Q: What surface does this nanobody cover on its target, a plasmid stabilization protein from Alphaproteobacteria?

Target: MKVVFLPSATPDVRWFARYYRSVFPQGRSSARKHMAKAVTLLSENPAAGRALPEGDQRELVILRTPFVLVYRIAASEIEILRLRDARADPTAQDNPDRGPEA

Starting nanobody: QVQLVETGGGLVQAGGSLRLSCATSGFISEDYNAGWYRQAPGKERELVASITSGGSGTYADSVKGRFTISRDNAKNTISLEMNSLKPDDTAVYYCNIFDFIDFDIDNWGQGTQVTVSS

Folding the sequences together gives this model.
């Protein structure tokens, strides 16, 4: 199934690129590899990401990065809506997946 | 590194046609979006047309129905067919690619001048 990045994701991916150019350049090769692997995984297994509680959106973590692909499964393609920086999102830092702050 | 070279600009009479071409060099994946932008003197650069990696085109209202963006991944070229040209289309036209997989690629060409005389 084809994976397509919607225009809404462009600023997010530009931030992703700046992050690995300026903030954490040591991780750049690994981040490129894992982005490519995540896109391939979605193309072969559209439901691989976790379903979000509202709407038709899903999330897939890009391994070894703090970034998450936000996508939906459309009729003929997988649409990447956003690339979310989990560390820049306060709600992601307070995500219940971490459990209670011990 | 990826380099972009725009060609196909020139002087044309109103109502005429031009085809802009953007040649890319270097390695790029197939997972990039591309766009044509333009900038008239004293104005901000504006998006004219974009094309997703899936081949879906989006156009500014001012050019819809007159301009067509296309891509040829085998030749690594992005084209803009411009028909029914108007003096208001006069600008420097820039090609941009943004590769979502090889995210070091957010590249612009040097631009090609399009001048439409009345």

A: It covers a strand and a helical face, where hydrophobic side chains lie beside several arginines, mostly using its CDR3 loop. All structures and outcomes here are computed predictions about the interface, not measurements. Numbering is sequential along each chain, without an antibody scheme.

Q: The binder's Phe98 touches target Val13 and Arg14, while Asp104 forms salt bridges with Arg21, Arg28 and Arg32, and Asp106 with Arg14. Do F98V, D104L and D106Q together compromise recognition?

A: Yes, predicted recognition suffers badly, and no reliable pose emerges. Removing two charges that face arginines may contribute.

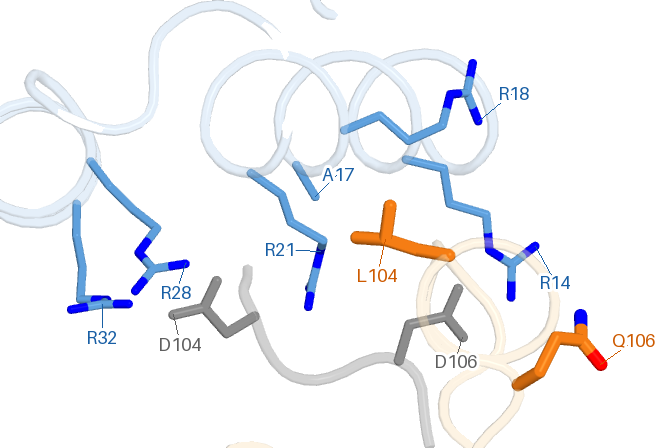
D104L and D106Q on the earlier pose near target Arg14, Arg21, Arg28 and Arg32, with old side chains gray, new ones orange and target residues blue. Each close-up shows one of several predicted models, with close polar atoms joined by dashes; the text counts only contacts that most of the models share.

Q: Binder Ile101 rests against target Met35, Ala36 and Val39. Is I101L a downgrade?

A: No, a predicted lateral move, and it is not kept. Leucine touches only Val39, perhaps offset by a new hydrogen bond from binder Asn96 to target Arg14.

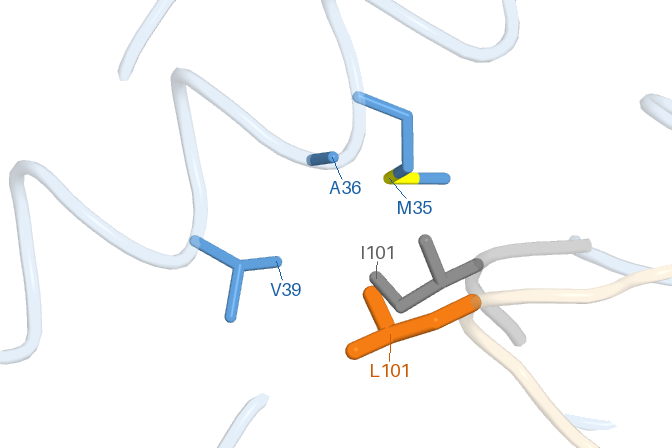
I101L beside target Met35, Ala36 and Val39.

Q: Binder Ile105 makes no steady target contact. Would I105F give a firmer hold?

A: No, a far weaker one is predicted. The candidate cannot be placed reliably, which the contacts do not explain.

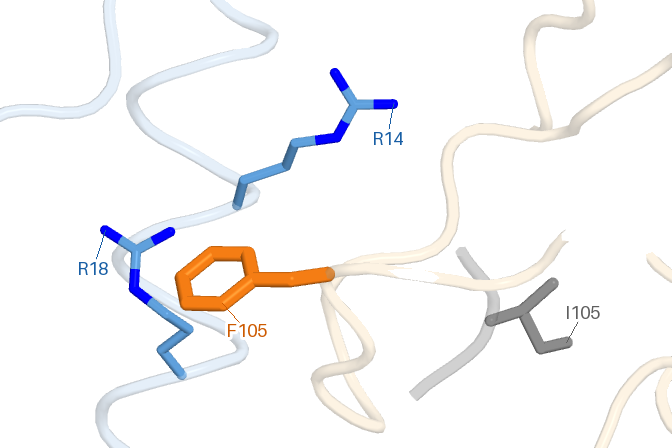
I105F on the earlier pose near target Arg14 and Arg18.

Q: Binder Asn96 grazes target Arg14, Ile101 meets the Met35 patch, and Phe103 nestles among Phe16, Ala17, Tyr20, Arg28, Ala31 and Arg32. Are N96E, I101E and F103L a help or a hindrance?

A: A major predicted hindrance, leaving the pose uncertain. Charge on a hydrophobic patch or the missing ring could be responsible.

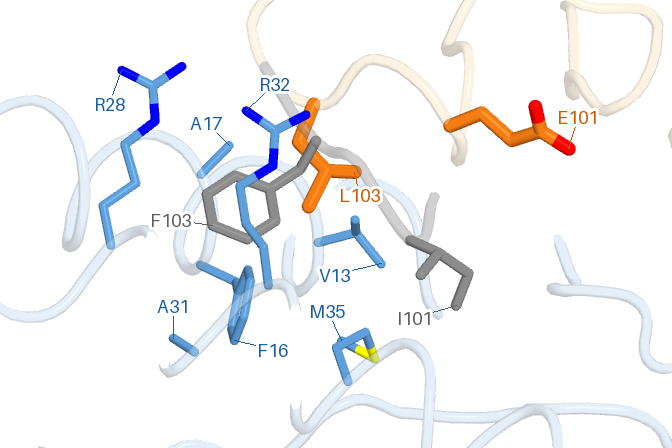
F103L and I101E near target Phe16, Arg32 and Met35.

Q: Binder Ser53 skims target Lys2, Val3 and Val4. Is S53G a gain or a loss, combined with F103I and D104S at that nestled ring and its salt-bridging neighbor?

A: A large predicted loss, with no dependable pose. Packing and charge pairing may both suffer.

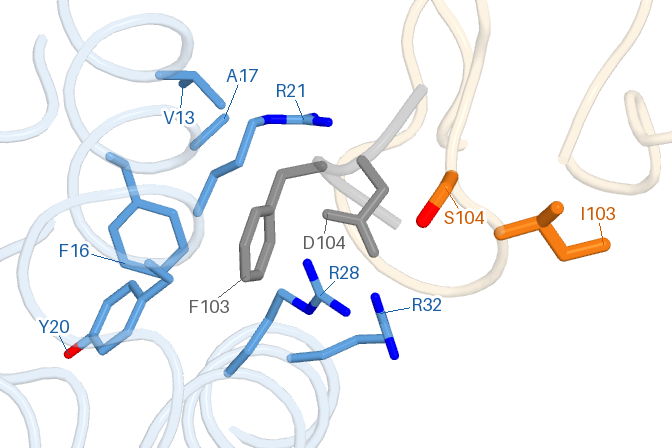
F103I and D104S on the earlier pose near target Phe16, Tyr20, Arg28 and Arg32.

Q: Binder Asp31 and Ser56 lack steady contacts, while Ile101 covers its hydrophobic patch. Do D31Y, S56Y and I101L compromise recognition?

A: No, predicted recognition improves, and this becomes the running best. Tyr31 packs against target Val3, Phe5 and Val39, Leu101 touches Val39, and Tyr56 finds no steady partner. Binder Thr52 shifts from target Val4 to Pro7. Tyr31 covering hydrophobic surface is a plausible cause, though no candidate isolates it.

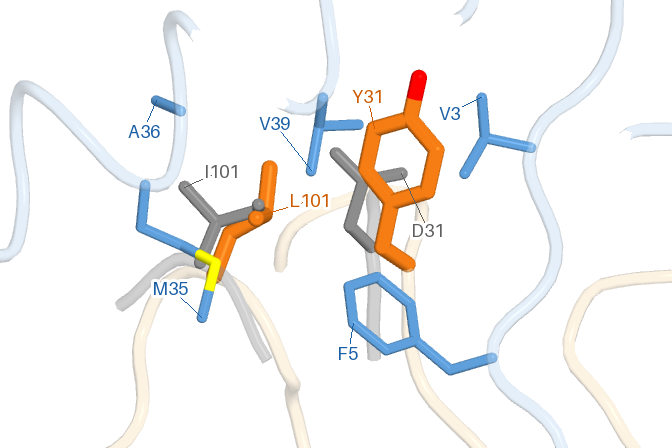
I101L and D31Y near target Val3, Phe5 and Val39.

Q: Binder Phe100 contacts target Phe5, Ala9, Thr10 and Val13, Leu101 meets Val39, and Asp106 pairs with Arg14. Are F100V, L101Y and D106W a downgrade from the running best?

A: Yes, a steep predicted downgrade, without a trustworthy pose. Losing the ring at 100 or the salt bridge could explain it.

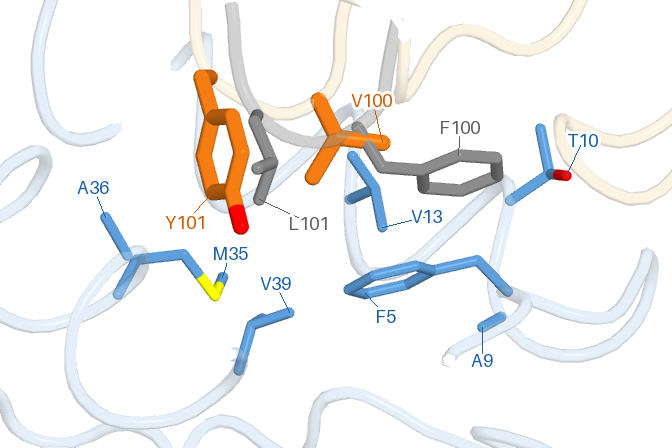
F100V and L101Y near target Phe5, Val13 and Val39.

Q: Binder Thr52 touches target Pro7, Ser53 skims the strand, and Phe98 meets Thr10, Val13 and Arg14. Would T52L, S53Q and F98N tighten the hold?

A: No, the predicted hold is much looser and the pose unresolved. Polar asparagine may suit Val13 poorly, but the effects cannot be separated.

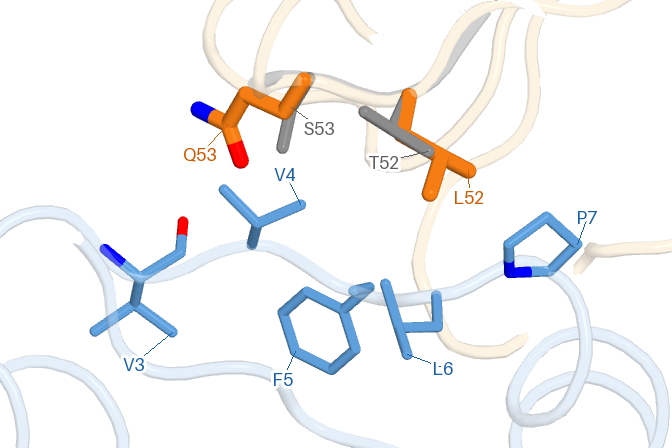
T52L and S53Q on the earlier pose along target Val3 to Pro7.

Q: Binder Asn33 hydrogen-bonds to the backbone of target Phe5, near the contacts of binder Thr52 and Ser53. What is your verdict on N33G, T52K and S53D?

A: A severe predicted hindrance, with no convincing placement. Two new charges beside a largely nonpolar stretch may be costly.

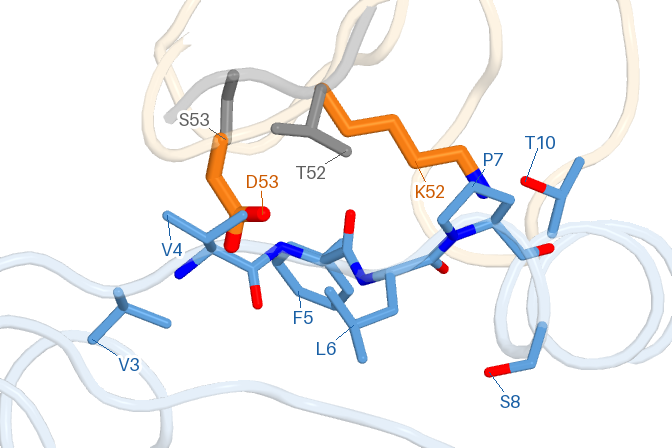
T52K and S53D on the earlier pose near target Val4, Phe5 and Pro7.

Q: Is D106Y alone, replacing the binder's salt bridge to target Arg14, a gain or a loss?

A: A heavy predicted loss. No reliable pose remains, suggesting that neutral tyrosine cannot stand in for the negative charge.

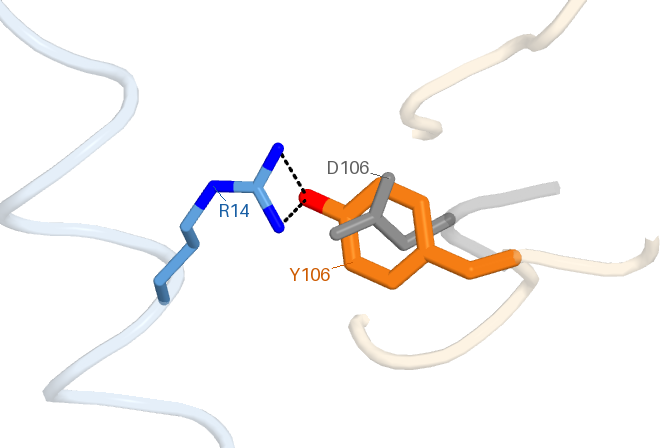
D106Y beside target Arg14.

Q: Binder Tyr31 and Phe100 both lean on target Phe5, which Ser53 grazes. Do Y31D, S53T and F100W compromise recognition?

A: Yes, severely in the prediction, and the pose is uncertain. The tyrosine ring is gone, and tryptophan may be too bulky.

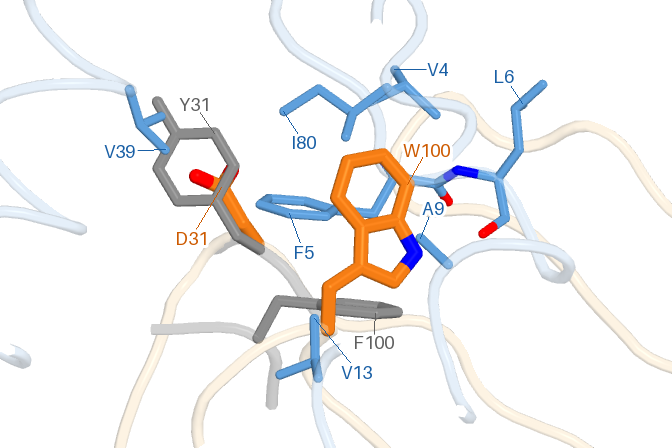
F100W and Y31D on the earlier pose near target Phe5, Val13 and Val39.

Q: Binder Thr52 meets target Pro7, Phe100 covers the Phe5 patch, and Phe103 touches Phe16, Ala17 and Arg32. Are T52N, F100G and F103I a downgrade?

A: Yes, a large predicted one, lacking a credible pose. Removing both rings probably strips away much of the packing.

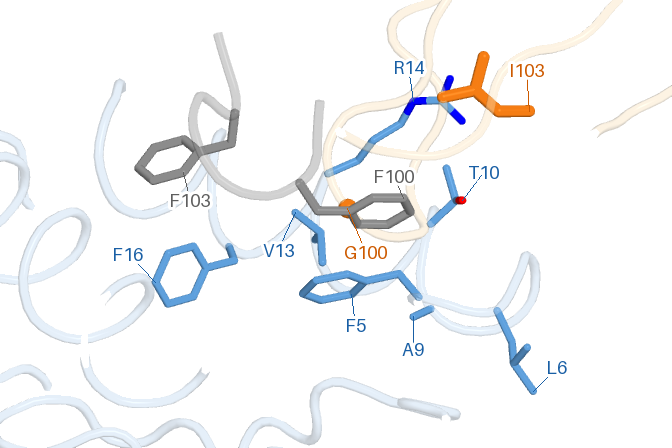
F103I and F100G on the earlier pose near target Phe5, Val13 and Phe16.

Q: Would the binder hold more firmly with F100E, replacing the ring against target Phe5, Ala9, Thr10 and Val13?

A: No, less firmly, as modelled. Glutamate retains only Phe5, and its charge probably suits this patch poorly. Binder Asn33 moves its hydrogen bond to target Thr10, while binder Thr52 bonds to the Phe5 backbone and Tyr56 reaches target Leu6.

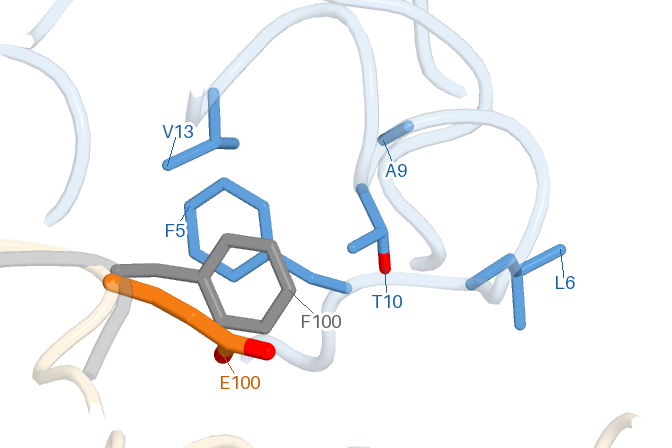
F100E near target Phe5, Thr10 and Val13.

Q: Is N33V, removing the binder's asparagine bond to the target Phe5 backbone, a help, a hindrance or neither?

A: A large predicted help, giving a new running best. Val33 packs against target Thr10, and binder Tyr56 now touches Leu6 and Pro7 and hydrogen-bonds to Glu77. Binder Phe98 and Phe100 lose target Thr10 and Ala9, respectively. A small nonpolar side chain may let CDR2 settle more favorably.

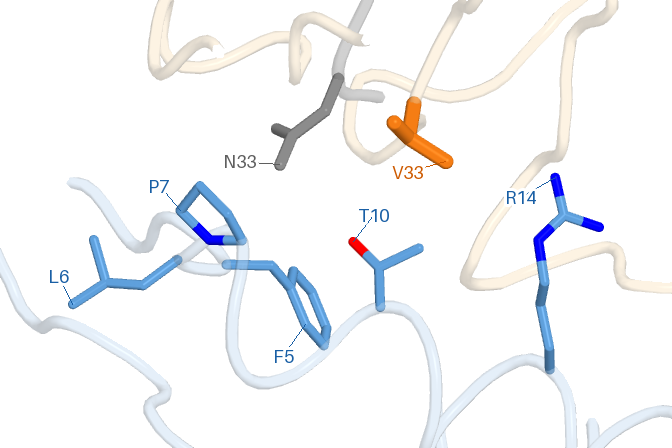
N33V near target Phe5, Pro7 and Thr10.

Q: Binder Gly54 only brushes target Val4. Would G54S be a gain or a loss?

A: A large predicted loss. Serine packs against Val4 and other contacts appear, but binder Tyr56 loses a hydrogen bond to target Glu79, Thr58 leaves Pro7, and Phe98 leaves Ala17. The loop may need glycine's flexibility.

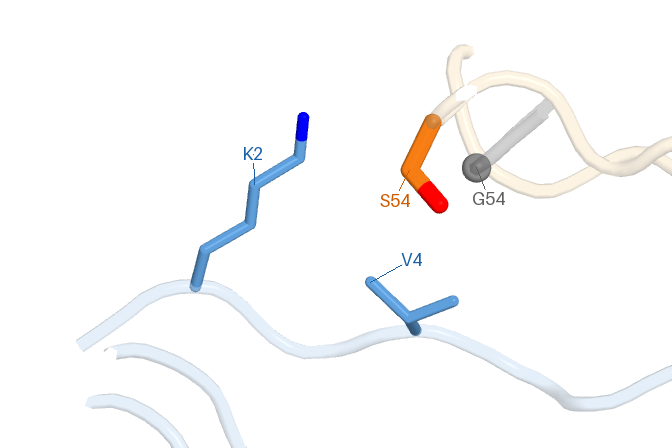
G54S beside target Lys2 and Val4.

Q: Binder Ile105 still has no steady partner. Does I105F compromise recognition in this background?

A: Yes, predicted recognition falls sharply. Phenylalanine finds no partner either, and binder Phe100 loses target Thr10. An indirect effect on loop shape is possible.

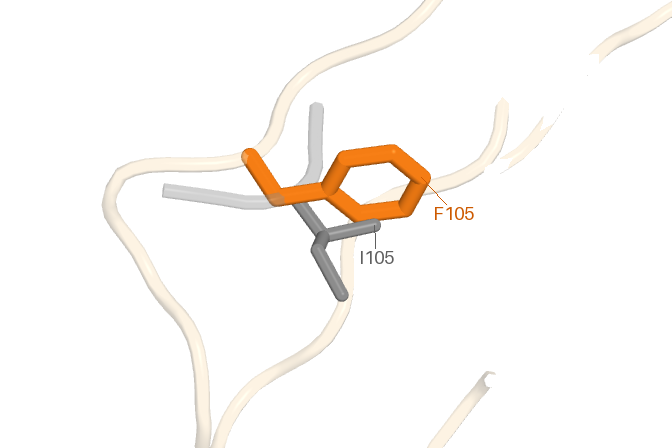
I105F, with no target residue close enough to draw.

Q: Binder Phe100 now sits against target Phe5, Thr10 and Val13. Is F100N a downgrade?

A: Yes, a major predicted downgrade. Asparagine keeps Phe5 and Val13, and binder Leu101 gains target Met35, Ala36 and Val39, but Tyr56 loses its bonds to target Glu77 and Glu79. A small polar group probably fills the ring's place poorly.

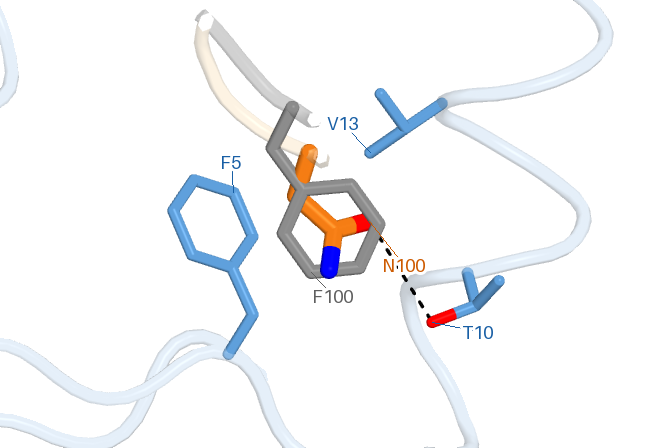
F100N near target Phe5, Thr10 and Val13.

Q: Binder Phe98 lies against target Val13, Arg14 and Ala17. Would F98L hold more firmly?

A: No, it is expected to hold far less firmly. Leucine keeps Val13 and Arg14 but misses Ala17, and binder Phe100 loses target Thr10. The ring's reach seems to matter beyond simple hydrophobicity.

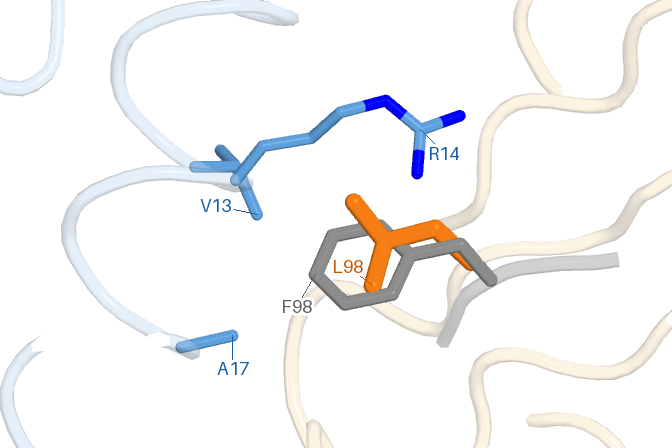
F98L near target Val13, Arg14 and Ala17.

Q: Binder Gly57 lightly touches target Pro7. Does G57T help or hinder?

A: Neither, really, in the prediction, so it is not kept. Threonine makes no steady contact, which may be why it is tolerated.

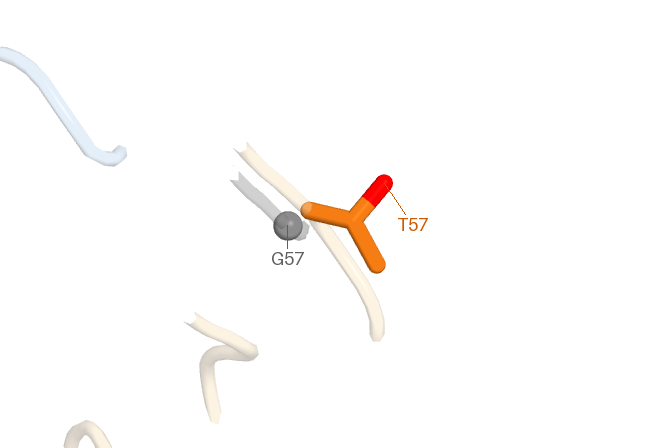
G57T, with no target residue close enough to draw.

Q: Which design is best overall?

A: The one carrying D31Y, N33V, S56Y and I101L, predicted to bind far better than the start, with a confidently modelled interface.

Its sequence: QVQLVETGGGLVQAGGSLRLSCATSGFISEYYVAGWYRQAPGKERELVASITSGGYGTYADSVKGRFTISRDNAKNTISLEMNSLKPDDTAVYYCNIFDFLDFDIDNWGQGTQVTVSS

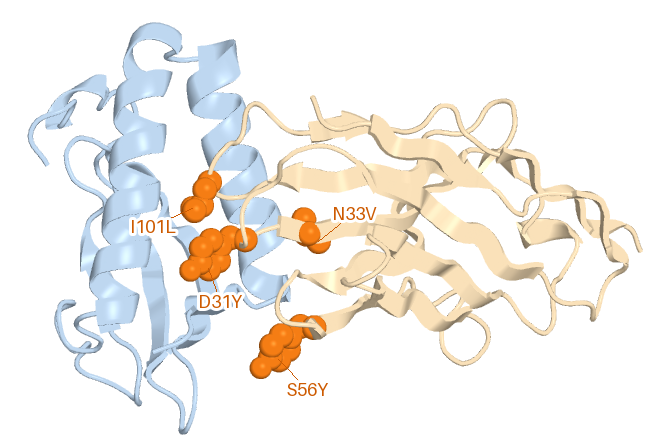
The final complex, with the target pale blue, the binder pale orange and side chains differing from the start as orange spheres.

Q: What does this target want from a binder?

A: The predictions favor aromatic packing bordered by negative charge. Binder Phe98, Phe100 and Phe103 cover the hydrophobic face, while Asp102, Asp104 and Asp106 pair with target arginines. Single substitutions support Phe98, Phe100 and Asp106; the case for the others rests on contacts or combined changes.

Around that core, they favor a small nonpolar valine at binder position 33, in a design where Tyr31 covers target Val3, Phe5 and Val39, and Tyr56 bonds to target Glu77 and Glu79. Binder position 101 accepts isoleucine or leucine. They disfavor shrinking the central rings, making them polar, or removing the acidic partners of arginines. They also favor keeping binder Gly54 and Ile105, even though these make little or no direct contact.